The target is the archaeal CRISPR-associated endonuclease Cas2.

Target sequence: MLVYLYDLKSSVKDYNRLKRNFYYHLNKNGYNQYFWKTKSVLVAPDEMERALDGFFKDFNKFVVAYKIHTDSIEEME

Starting nanobody, numbered sequentially along the chain: QVQLVESVGGLVQPGDSLRLSCAASGPISNIDFTAWFRQVPGKEREFVSHIRSDGSTNYADSVEGRFTISRDSAKRTVYLQMNTLAPEDTAAYYCAAHIIERRGRRITDTSYSWGQGTLVTVSS

Computed backbone of the complex, before any changes:
């Protein structure tokens, strides 16, 4: 499975507009389904890798993202 | 194994409506959402709509206002009502169940189970 961790660059010009645009497109692609506990973490099937990589690449001037290949993820108590 | 069986599609005229169904069998308690995707030959598969187990829905821009996703839990069936169809809606339509497996607070697997695909053709 894949885990995407991302952060929005809050120091950029037009931050609020860029944030709205980012989440608008995330939702319209259906990627909001992969939110796990927070909006900063996506948990997705391996077959989504190319689509999600392309999505984050399109926003790489505004979004810092890390991709993790893993067999599991656990919420700490 | 979750199995999905889609209804037959069809050939329709611009402006027509069509309803697709996706019937699920097997261990459906592991499904956290069901989605519709579509694919035009030679293009990547695109998101159309999804419905979560809590009933919340989402739609791609290209279909919002024209398509409606719904669920009949008693029949284990998800529907896609497609209104005001246009030639650009011509595609193979796939239902997909997103399956999530847990052990306590740990996610141990996430995958899709796919329907067979159903062709919708809107004449030009």
């Amino acid at each position: 499975m894949l885990v995407y961790l991302y952060d929005l660059k809050s120091s950029v010009k037009d931050y609020n507009r860029l944030k709205r645009n980012f989440y608008y497109h995330l939702n319209k692609n259906g990627y909001n389904q992969y939110f796990w506990k927070t909006k900063s973490v996506l948990v997705a099937p391996d077959e989504m890798e190319r689509a999600l990589d392309g999505f984050f690449k399109d926003f790489n001037k505004f979004v810092v993202a890390y991709k993790i290949h893993t067999d599991s993820i656990e919420e700490m108590e | 194994q979750v199995q999905l069986v889609e209804s037959v599609g069809g050939l329709v005229q611009p402006g027509d409506s069509l309803r697709l169904s996706c019937a699920a069998s097997g261990p459906i308690s592991n499904i956290d959402f069901t989605a519709w995707f579509r694919q035009v030959p030679g293009k990547e598969r695109e998101f159309v709509s999804h419905i979560r187990s809590d009933g919340s829905t989402n739609y791609a821009d290209s279909v919002e206002g024209r398509f409606t996703i719904s669920r009949d839990s008693a029949k284990r069936t998800v529907y896609l009502q497609m209104n005001t169809l246009a030639p650009e809606d011509t595609a193979a339509y796939y239902c997909a169940a997103h399956i999530i497996e847990r052990r306590g607070r740990r996610i141990t697997d996430t995958s899709y189970s796919w329907g067979q695909g159903t062709l919708v053709t809107v004449s030009s």

All structures are computed, and every effect on binding described here comes from a calculated interface score rather than an experiment.

## Variant 1: R52S, I107R

Against the starting design, the first template, R52S with I107R is predicted to weaken binding greatly. In the template, CDR2 residue Arg52 hydrogen-bonds to target Asn32 and Gln33, while Ile107 in CDR3 packs against target Met1, Trp36 and Ile73. The variant cannot be placed reliably. A charge among those nonpolar side chains is a plausible cause, although neither change is isolated.

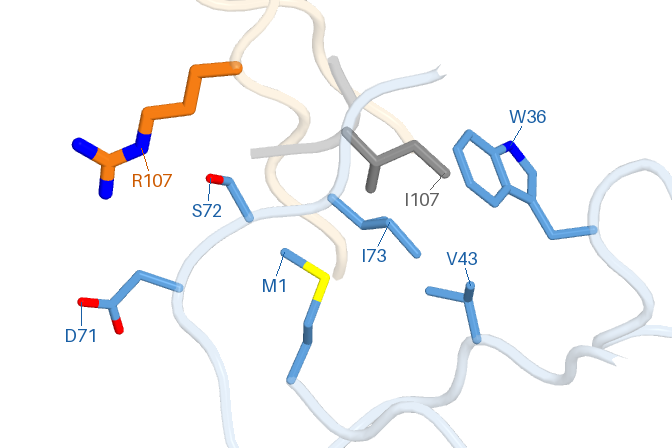
I107R, overlaid on the template's pose, near target Met1, Trp36 and Ile73, with the old side chain gray, the new one orange and target residues blue. The close-ups each come from a single predicted structure, whose polar contacts are dashed; only those that persist from model to model count as bonds in the text.

## Variant 2: H50F, N58E, R106K, Y112D

With H50F, N58E, R106K and Y112D, the modelled interface deteriorates. The original residues all make polar contacts with the target: His50 with Gln33, Asn58 with Asn27 and Asn32, Arg106 with Glu74, and Tyr112 with Tyr34. No dependable pose emerges. Asp112 would remove a ring and bring negative charge near target Glu47, but any of the changes could contribute.

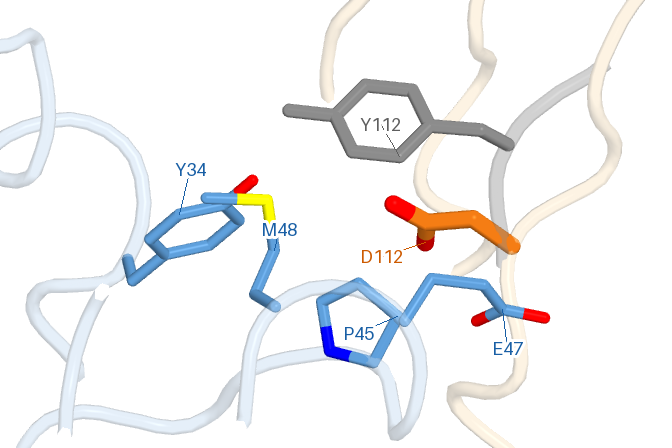
Y112D beside target Tyr34, Pro45, Glu47 and Met48.

## Variant 3: D109E, Y112F

The CDR3 pair D109E and Y112F gives a much poorer predicted binder. Asp109 only grazes target Met1, whereas Tyr112 hydrogen-bonds to target Tyr34 and lies against Pro45, Glu47 and Met48. Phenylalanine keeps the ring without its hydroxyl, and glutamate lengthens the acidic side chain. The variant's placement is uncertain, so the effects cannot be separated.

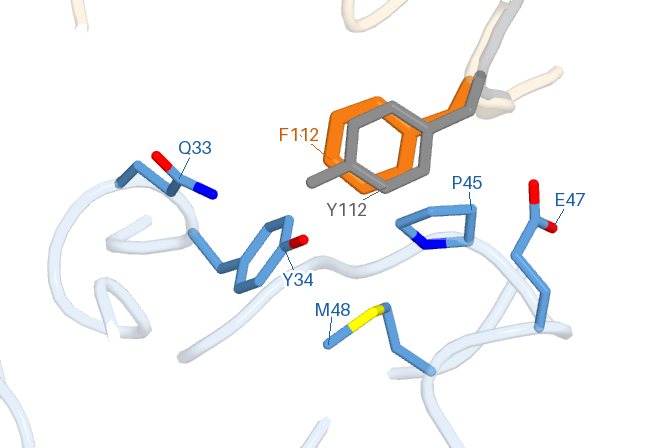
Y112F with target Gln33, Tyr34, Pro45, Glu47 and Met48.

## Variant 4: R105H, I107R, D109L, Y112H

Combining R105H, I107R, D109L and Y112H is predicted to impair binding severely. These CDR3 changes remove the arginine that forms a salt bridge with target Glu75, shrink the ring over target Pro45 and again charge position 107. No reliable complex results. The shared setback with variant 1 casts suspicion on Arg107 without isolating it.

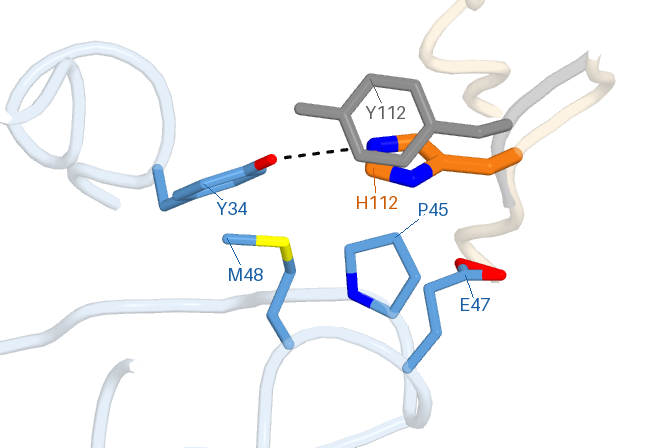
Y112H near target Tyr34, Pro45, Glu47 and Met48.

## Variant 5: R52K, I107P, T108K, S111Y

The variant carrying R52K, I107P, T108K and S111Y is far inferior by the score. Its binding mode is unresolved. In the template, binder Thr108 and Ser111 make only marginal contact, but Ile107 pairs its backbone with that of target Ile73. Proline has no amide hydrogen and restricts the backbone, so it may disrupt this pairing.

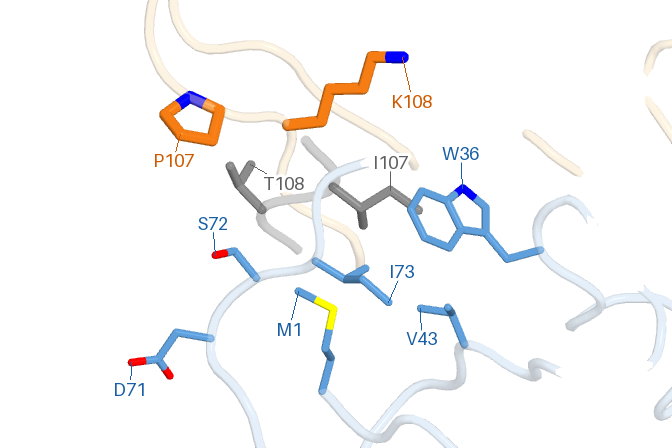
I107P and T108K, overlaid on the template's pose, near target Met1, Trp36, Asp71, Ser72 and Ile73.

## Variant 6: F33Y

F33Y alone is predicted to weaken binding sharply. Phe33, in CDR1, rests against target Gln33 and Tyr34, and with tyrosine there the nanobody no longer docks convincingly. Since only a hydroxyl is added, the site probably lacks either room for it or a suitable hydrogen-bonding partner.

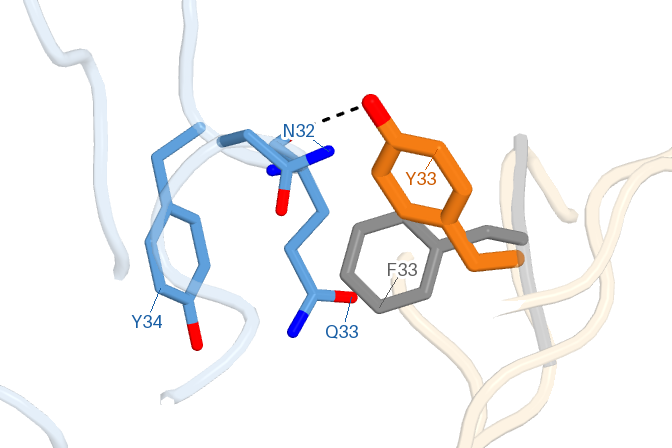
F33Y beside target Asn32, Gln33 and Tyr34.

## Variant 7: F33A, S111W

With F33A and S111W, the modelled interface improves greatly, and both changes enter the template. Ala33 only brushes target Gln33, and Trp111, like the serine it replaces, hardly reaches target Pro45.

The differences lie nearby. Target Gln33 exchanges its hydrogen bonds to binder His50 and Arg52 for bonds to His98 and Tyr112, and binder Ile107 gains packing against target Val43. Removing the ring may relieve crowding around Gln33, consistent with variant 6, but a contribution from Trp111 cannot be excluded.

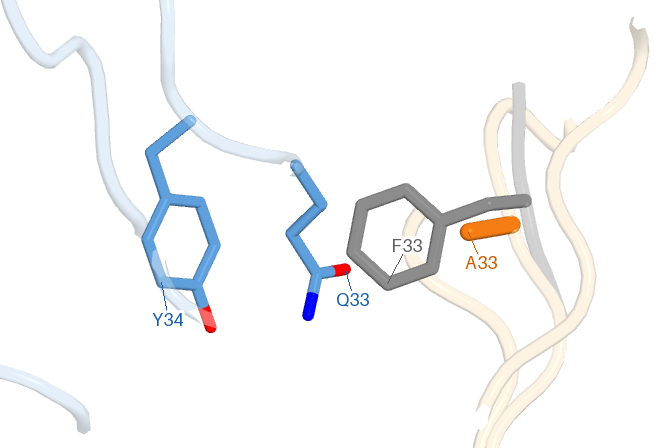
F33A next to target Gln33 and Tyr34.

## Variant 8: D32Q, R105H, T110W, Y112T

Together, D32Q, R105H, T110W and Y112T yield a much poorer predicted binder. His105 keeps the backbone bond to target Glu75 but loses the salt bridge, while Gln32 and Thr112 make no persistent contact. Trp110 reaches target Tyr34 and Val43, and the pose shifts, moving framework Phe47 from the target's Lys28–Gly30 segment to Glu47. The new contacts apparently do not compensate for those lost.

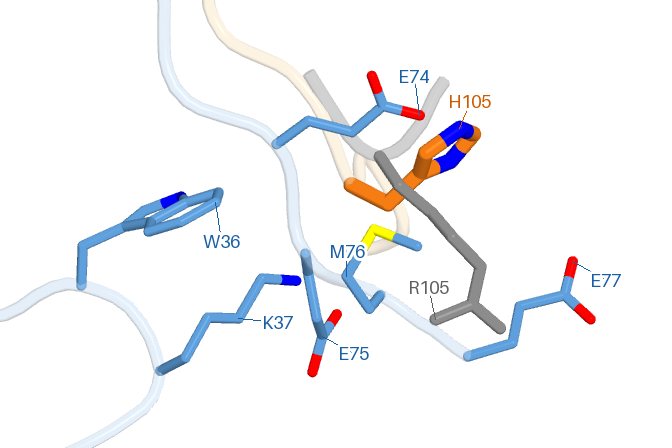
R105H near target Glu74, Glu75, Met76 and Glu77.

## Variant 9: R52L

R52L is predicted to strengthen binding and is carried forward. In the current template, Arg52 only skims target Asn32 and Gln33. Leucine packs against Gln33, as Ala33 of the binder now does, while binder His50 trades its packing there for a hydrogen bond to target Asn32. A compact nonpolar side chain seems to suit this site better than a long charged one that has lost its hydrogen bonds.

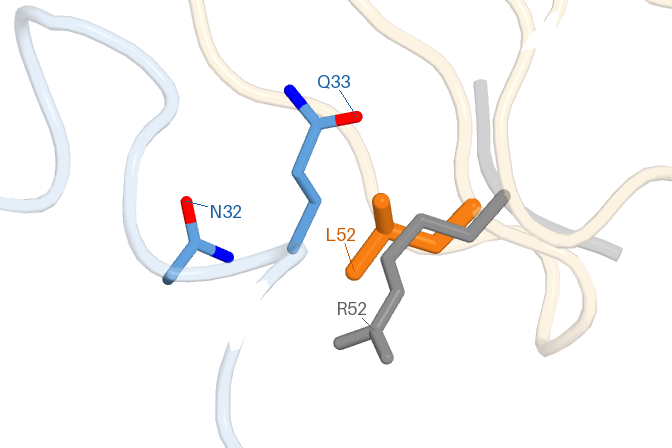
R52L beside target Asn32 and Gln33.

## Variant 10: R106V

R106V is inferior to the template by the score. Arg106 lies along target Ser72 and Glu74, whereas valine retains only the Glu74 contact. The shorter reach and the loss of positive charge beside an acidic residue could both matter.

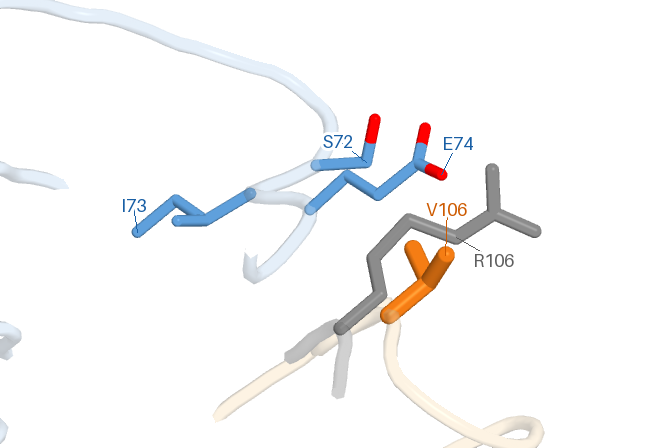
R106V with target Ser72, Ile73 and Glu74.

## Variant 11: R106N

Introducing R106N is predicted to impair binding. Asparagine touches target Glu74 and hydrogen-bonds to the backbone of Glu75, but it gives up Ser72, and neighboring binder Arg105 loses its own backbone bond to Glu75. As with valine, a short neutral residue appears unable to replace arginine here.

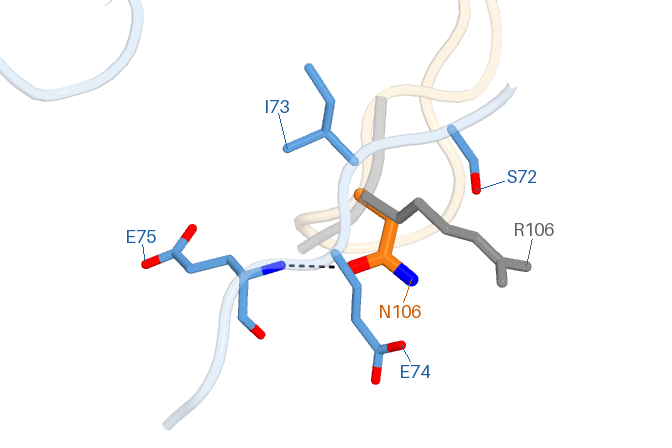
R106N with target Ser72, Ile73, Glu74 and Glu75.

## Variant 12: Y59H

Y59H leaves predicted binding essentially unchanged, and the template keeps tyrosine. Both residues at this CDR2 position hydrogen-bond to target Lys28 through the binder's main chain, which probably explains why the choice of ring matters little.

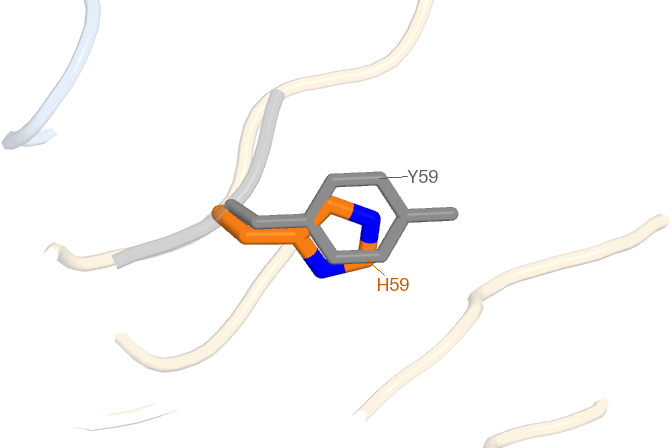
Y59H, with no target residue close enough to be drawn.

## Variant 13: N58T, E101D

The modelled interface deteriorates markedly with N58T and E101D. In the template, Asn58 packs against target Asn27 and hydrogen-bonds to Asn32, while Glu101 in CDR3 has no lasting target contact. No trustworthy pose is obtained. Losing the asparagine amide is the more direct explanation, although Asp101 could alter the loop's conformation.

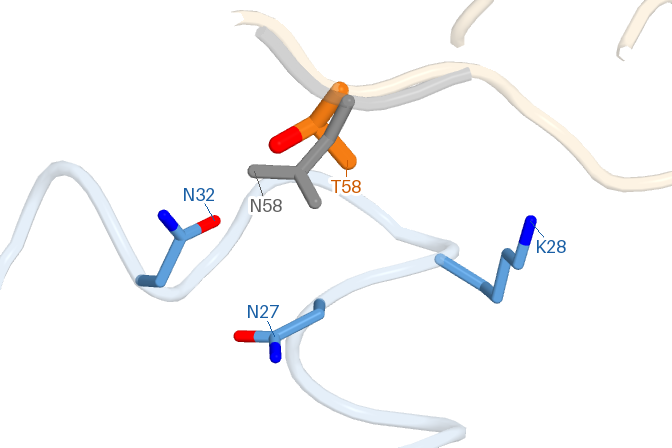
N58T, overlaid on the template's pose, near target Asn27, Lys28 and Asn32.

## Variant 14: L52R, I107L

L52R with I107L makes a poorer predicted binder. Leu107 preserves the packing against target Met1, Trp36 and Val43 and the backbone bond to Ile73. The restored Arg52 again makes only glancing contact, and both the Ala33 packing on target Gln33 and the His50 bond to target Asn32 disappear. Reversing variant 9 could account for the decline, leaving the effect of Leu107 uncertain.

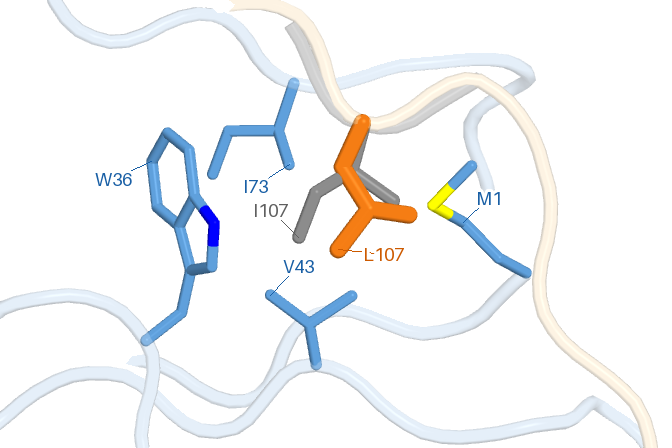
I107L among target Met1, Trp36, Val43 and Ile73.

## Variant 15: R106D, Y112E

R106D and Y112E are together predicted to weaken binding substantially. The variant has no well-defined pose. On the template's geometry, Asp106 would face target Glu74, and Glu112 would replace a well-packed ring beside target Glu47. Charge repulsion is plausible at either site.

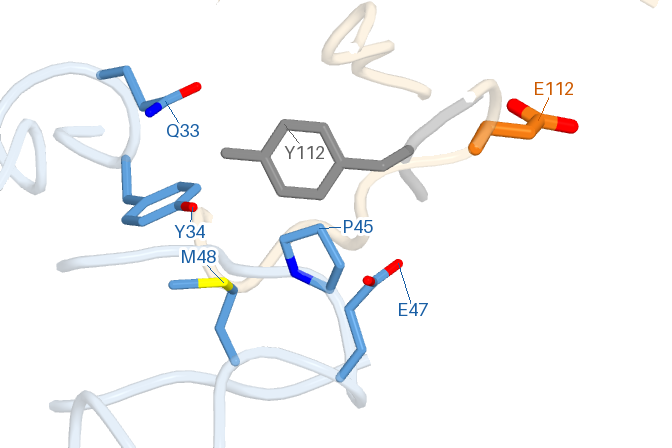
Y112E, overlaid on the template's pose, near target Gln33, Tyr34, Pro45, Glu47 and Met48.

## Variant 16: H50N

By the score, H50N is far inferior. His50 packs against target Gly30 and hydrogen-bonds to Asn32, whereas asparagine makes only faint contact with Gly30 and Gln33. The backbone bond from binder Tyr59 to target Lys28 also disappears. The imidazole ring seems to provide reach and packing that the smaller amide cannot, helping to seat the rest of CDR2.

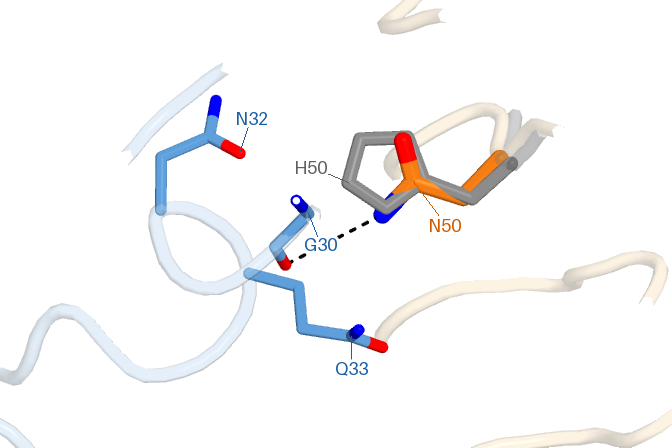
H50N near target Gly30, Asn32 and Gln33.

## Variant 17: I28T, Y112F

With I28T and Y112F, the modelled interface is about as good as before, and neither change is adopted. Position 28 in CDR1 stays clear of the target. Phe112 loses the hydrogen bonds to target Gln33 and Tyr34 but still packs against Tyr34, Pro45, Glu47 and Met48. The ring thus appears more important than the hydroxyl, suggesting that variant 3 suffered from D109E or from its different template.

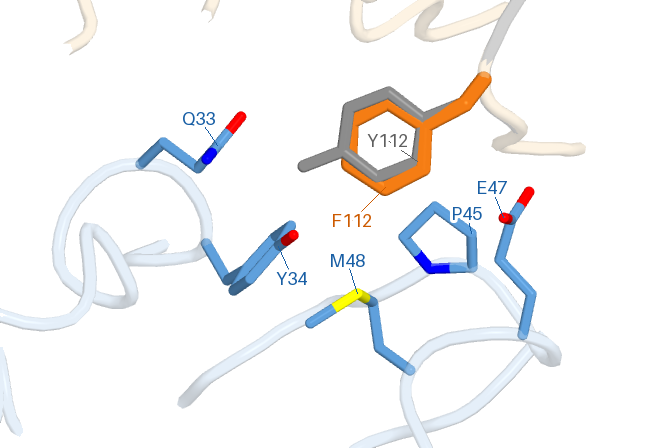
Y112F beside target Gln33, Tyr34, Pro45, Glu47 and Met48.

## Variant 18: D32S, H98I

The pair D32S and H98I is predicted to impair binding. Ile98 in CDR3 retains histidine's packing against target Tyr34 and Pro45 but cannot reproduce its hydrogen bond to Gln33. That loss is the likelier cause, since binder Asp32 had only a marginal contact with Gln33 for serine to give up, though the changes are not separated.

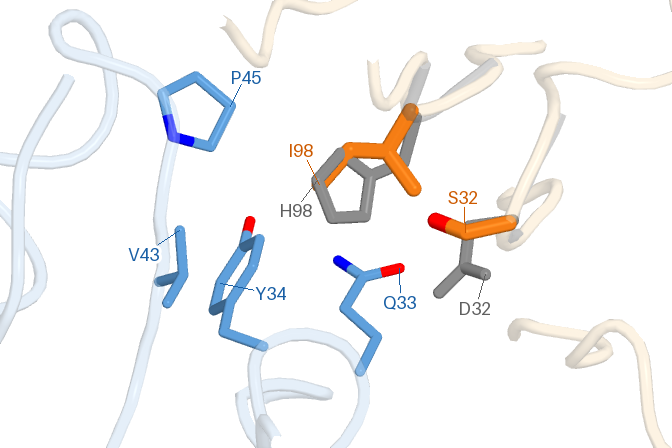
H98I and D32S near target Gln33, Tyr34, Val43 and Pro45.

## Variant 19: I28T, Y59H, I100V, W111Y

Combining I28T, Y59H, I100V and W111Y gives a better predicted binder, and all four changes are kept. The contacts do not explain the gain. Thr28 and Val100 make no sustained target contact, His59 keeps the backbone bond to target Lys28, and Tyr111 only grazes target Pro45, as tryptophan did. I28T and Y59H appeared in neutral variants earlier, which hints at the CDR3 changes without establishing their role.

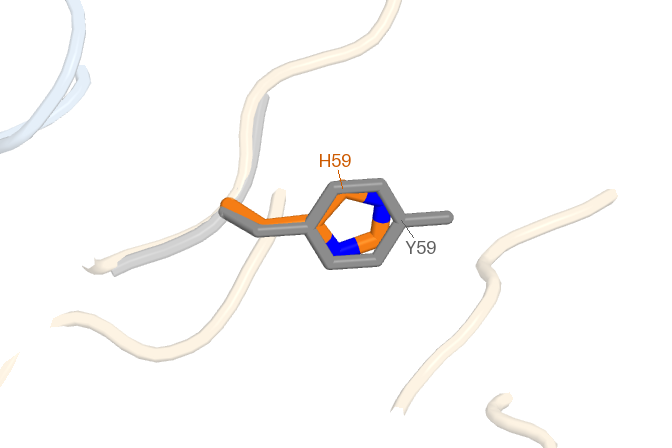
Y59H, shown without target residues because none is close enough.

## Final design and target preferences

Variant 19 is the best design overall, with a confidently modelled interface and far stronger predicted binding than the start. It carries I28T, F33A, R52L, Y59H, I100V and S111Y.

Final sequence: QVQLVESVGGLVQPGDSLRLSCAASGPTSNIDATAWFRQVPGKEREFVSHILSDGSTNHADSVEGRFTISRDSAKRTVYLQMNTLAPEDTAAYYCAAHIVERRGRRITDTYYSWGQGTLVTVSS

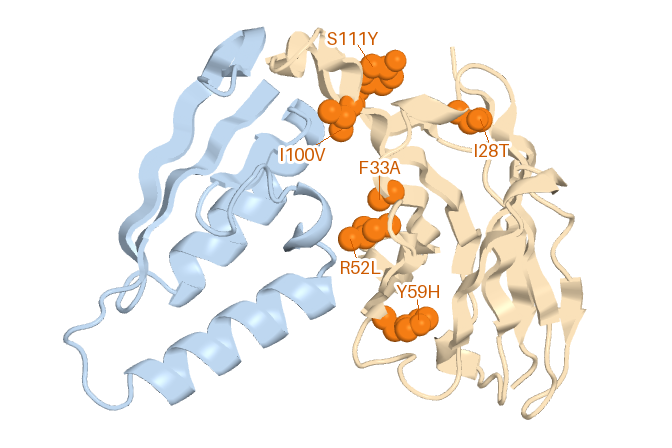
The final complex, with the target pale blue, the binder pale orange and side chains that differ from the start as orange spheres.

Around target Asn32 and Gln33, the predictions favor leucine at binder position 52 and histidine at 50. They probably also favor a small residue at 33 and the hydrogen-bonding Asn58 and His98, although those inferences come largely from combined changes.

Along CDR3, the preferred pattern appears to be arginine at 105 and 106 facing target Glu75 and Glu74, an aliphatic residue at 107 that packs against Met1, Trp36 and Val43 while pairing its backbone with Ile73, and tyrosine or phenylalanine at 112 over Tyr34, Pro45, Glu47 and Met48. The framework adds contacts that no variant tests directly: Glu44 with target Arg50, Phe47 with Lys28–Gly30, Asp61 and Glu64 with Lys28, and Trp114 with Glu47.

The predictions argue most directly against tyrosine at binder position 33, asparagine at 50 and short neutral residues at 106. Arginine or proline at 107 and acids at 106 or 112 occur only in poorer combinations, so they are also best avoided.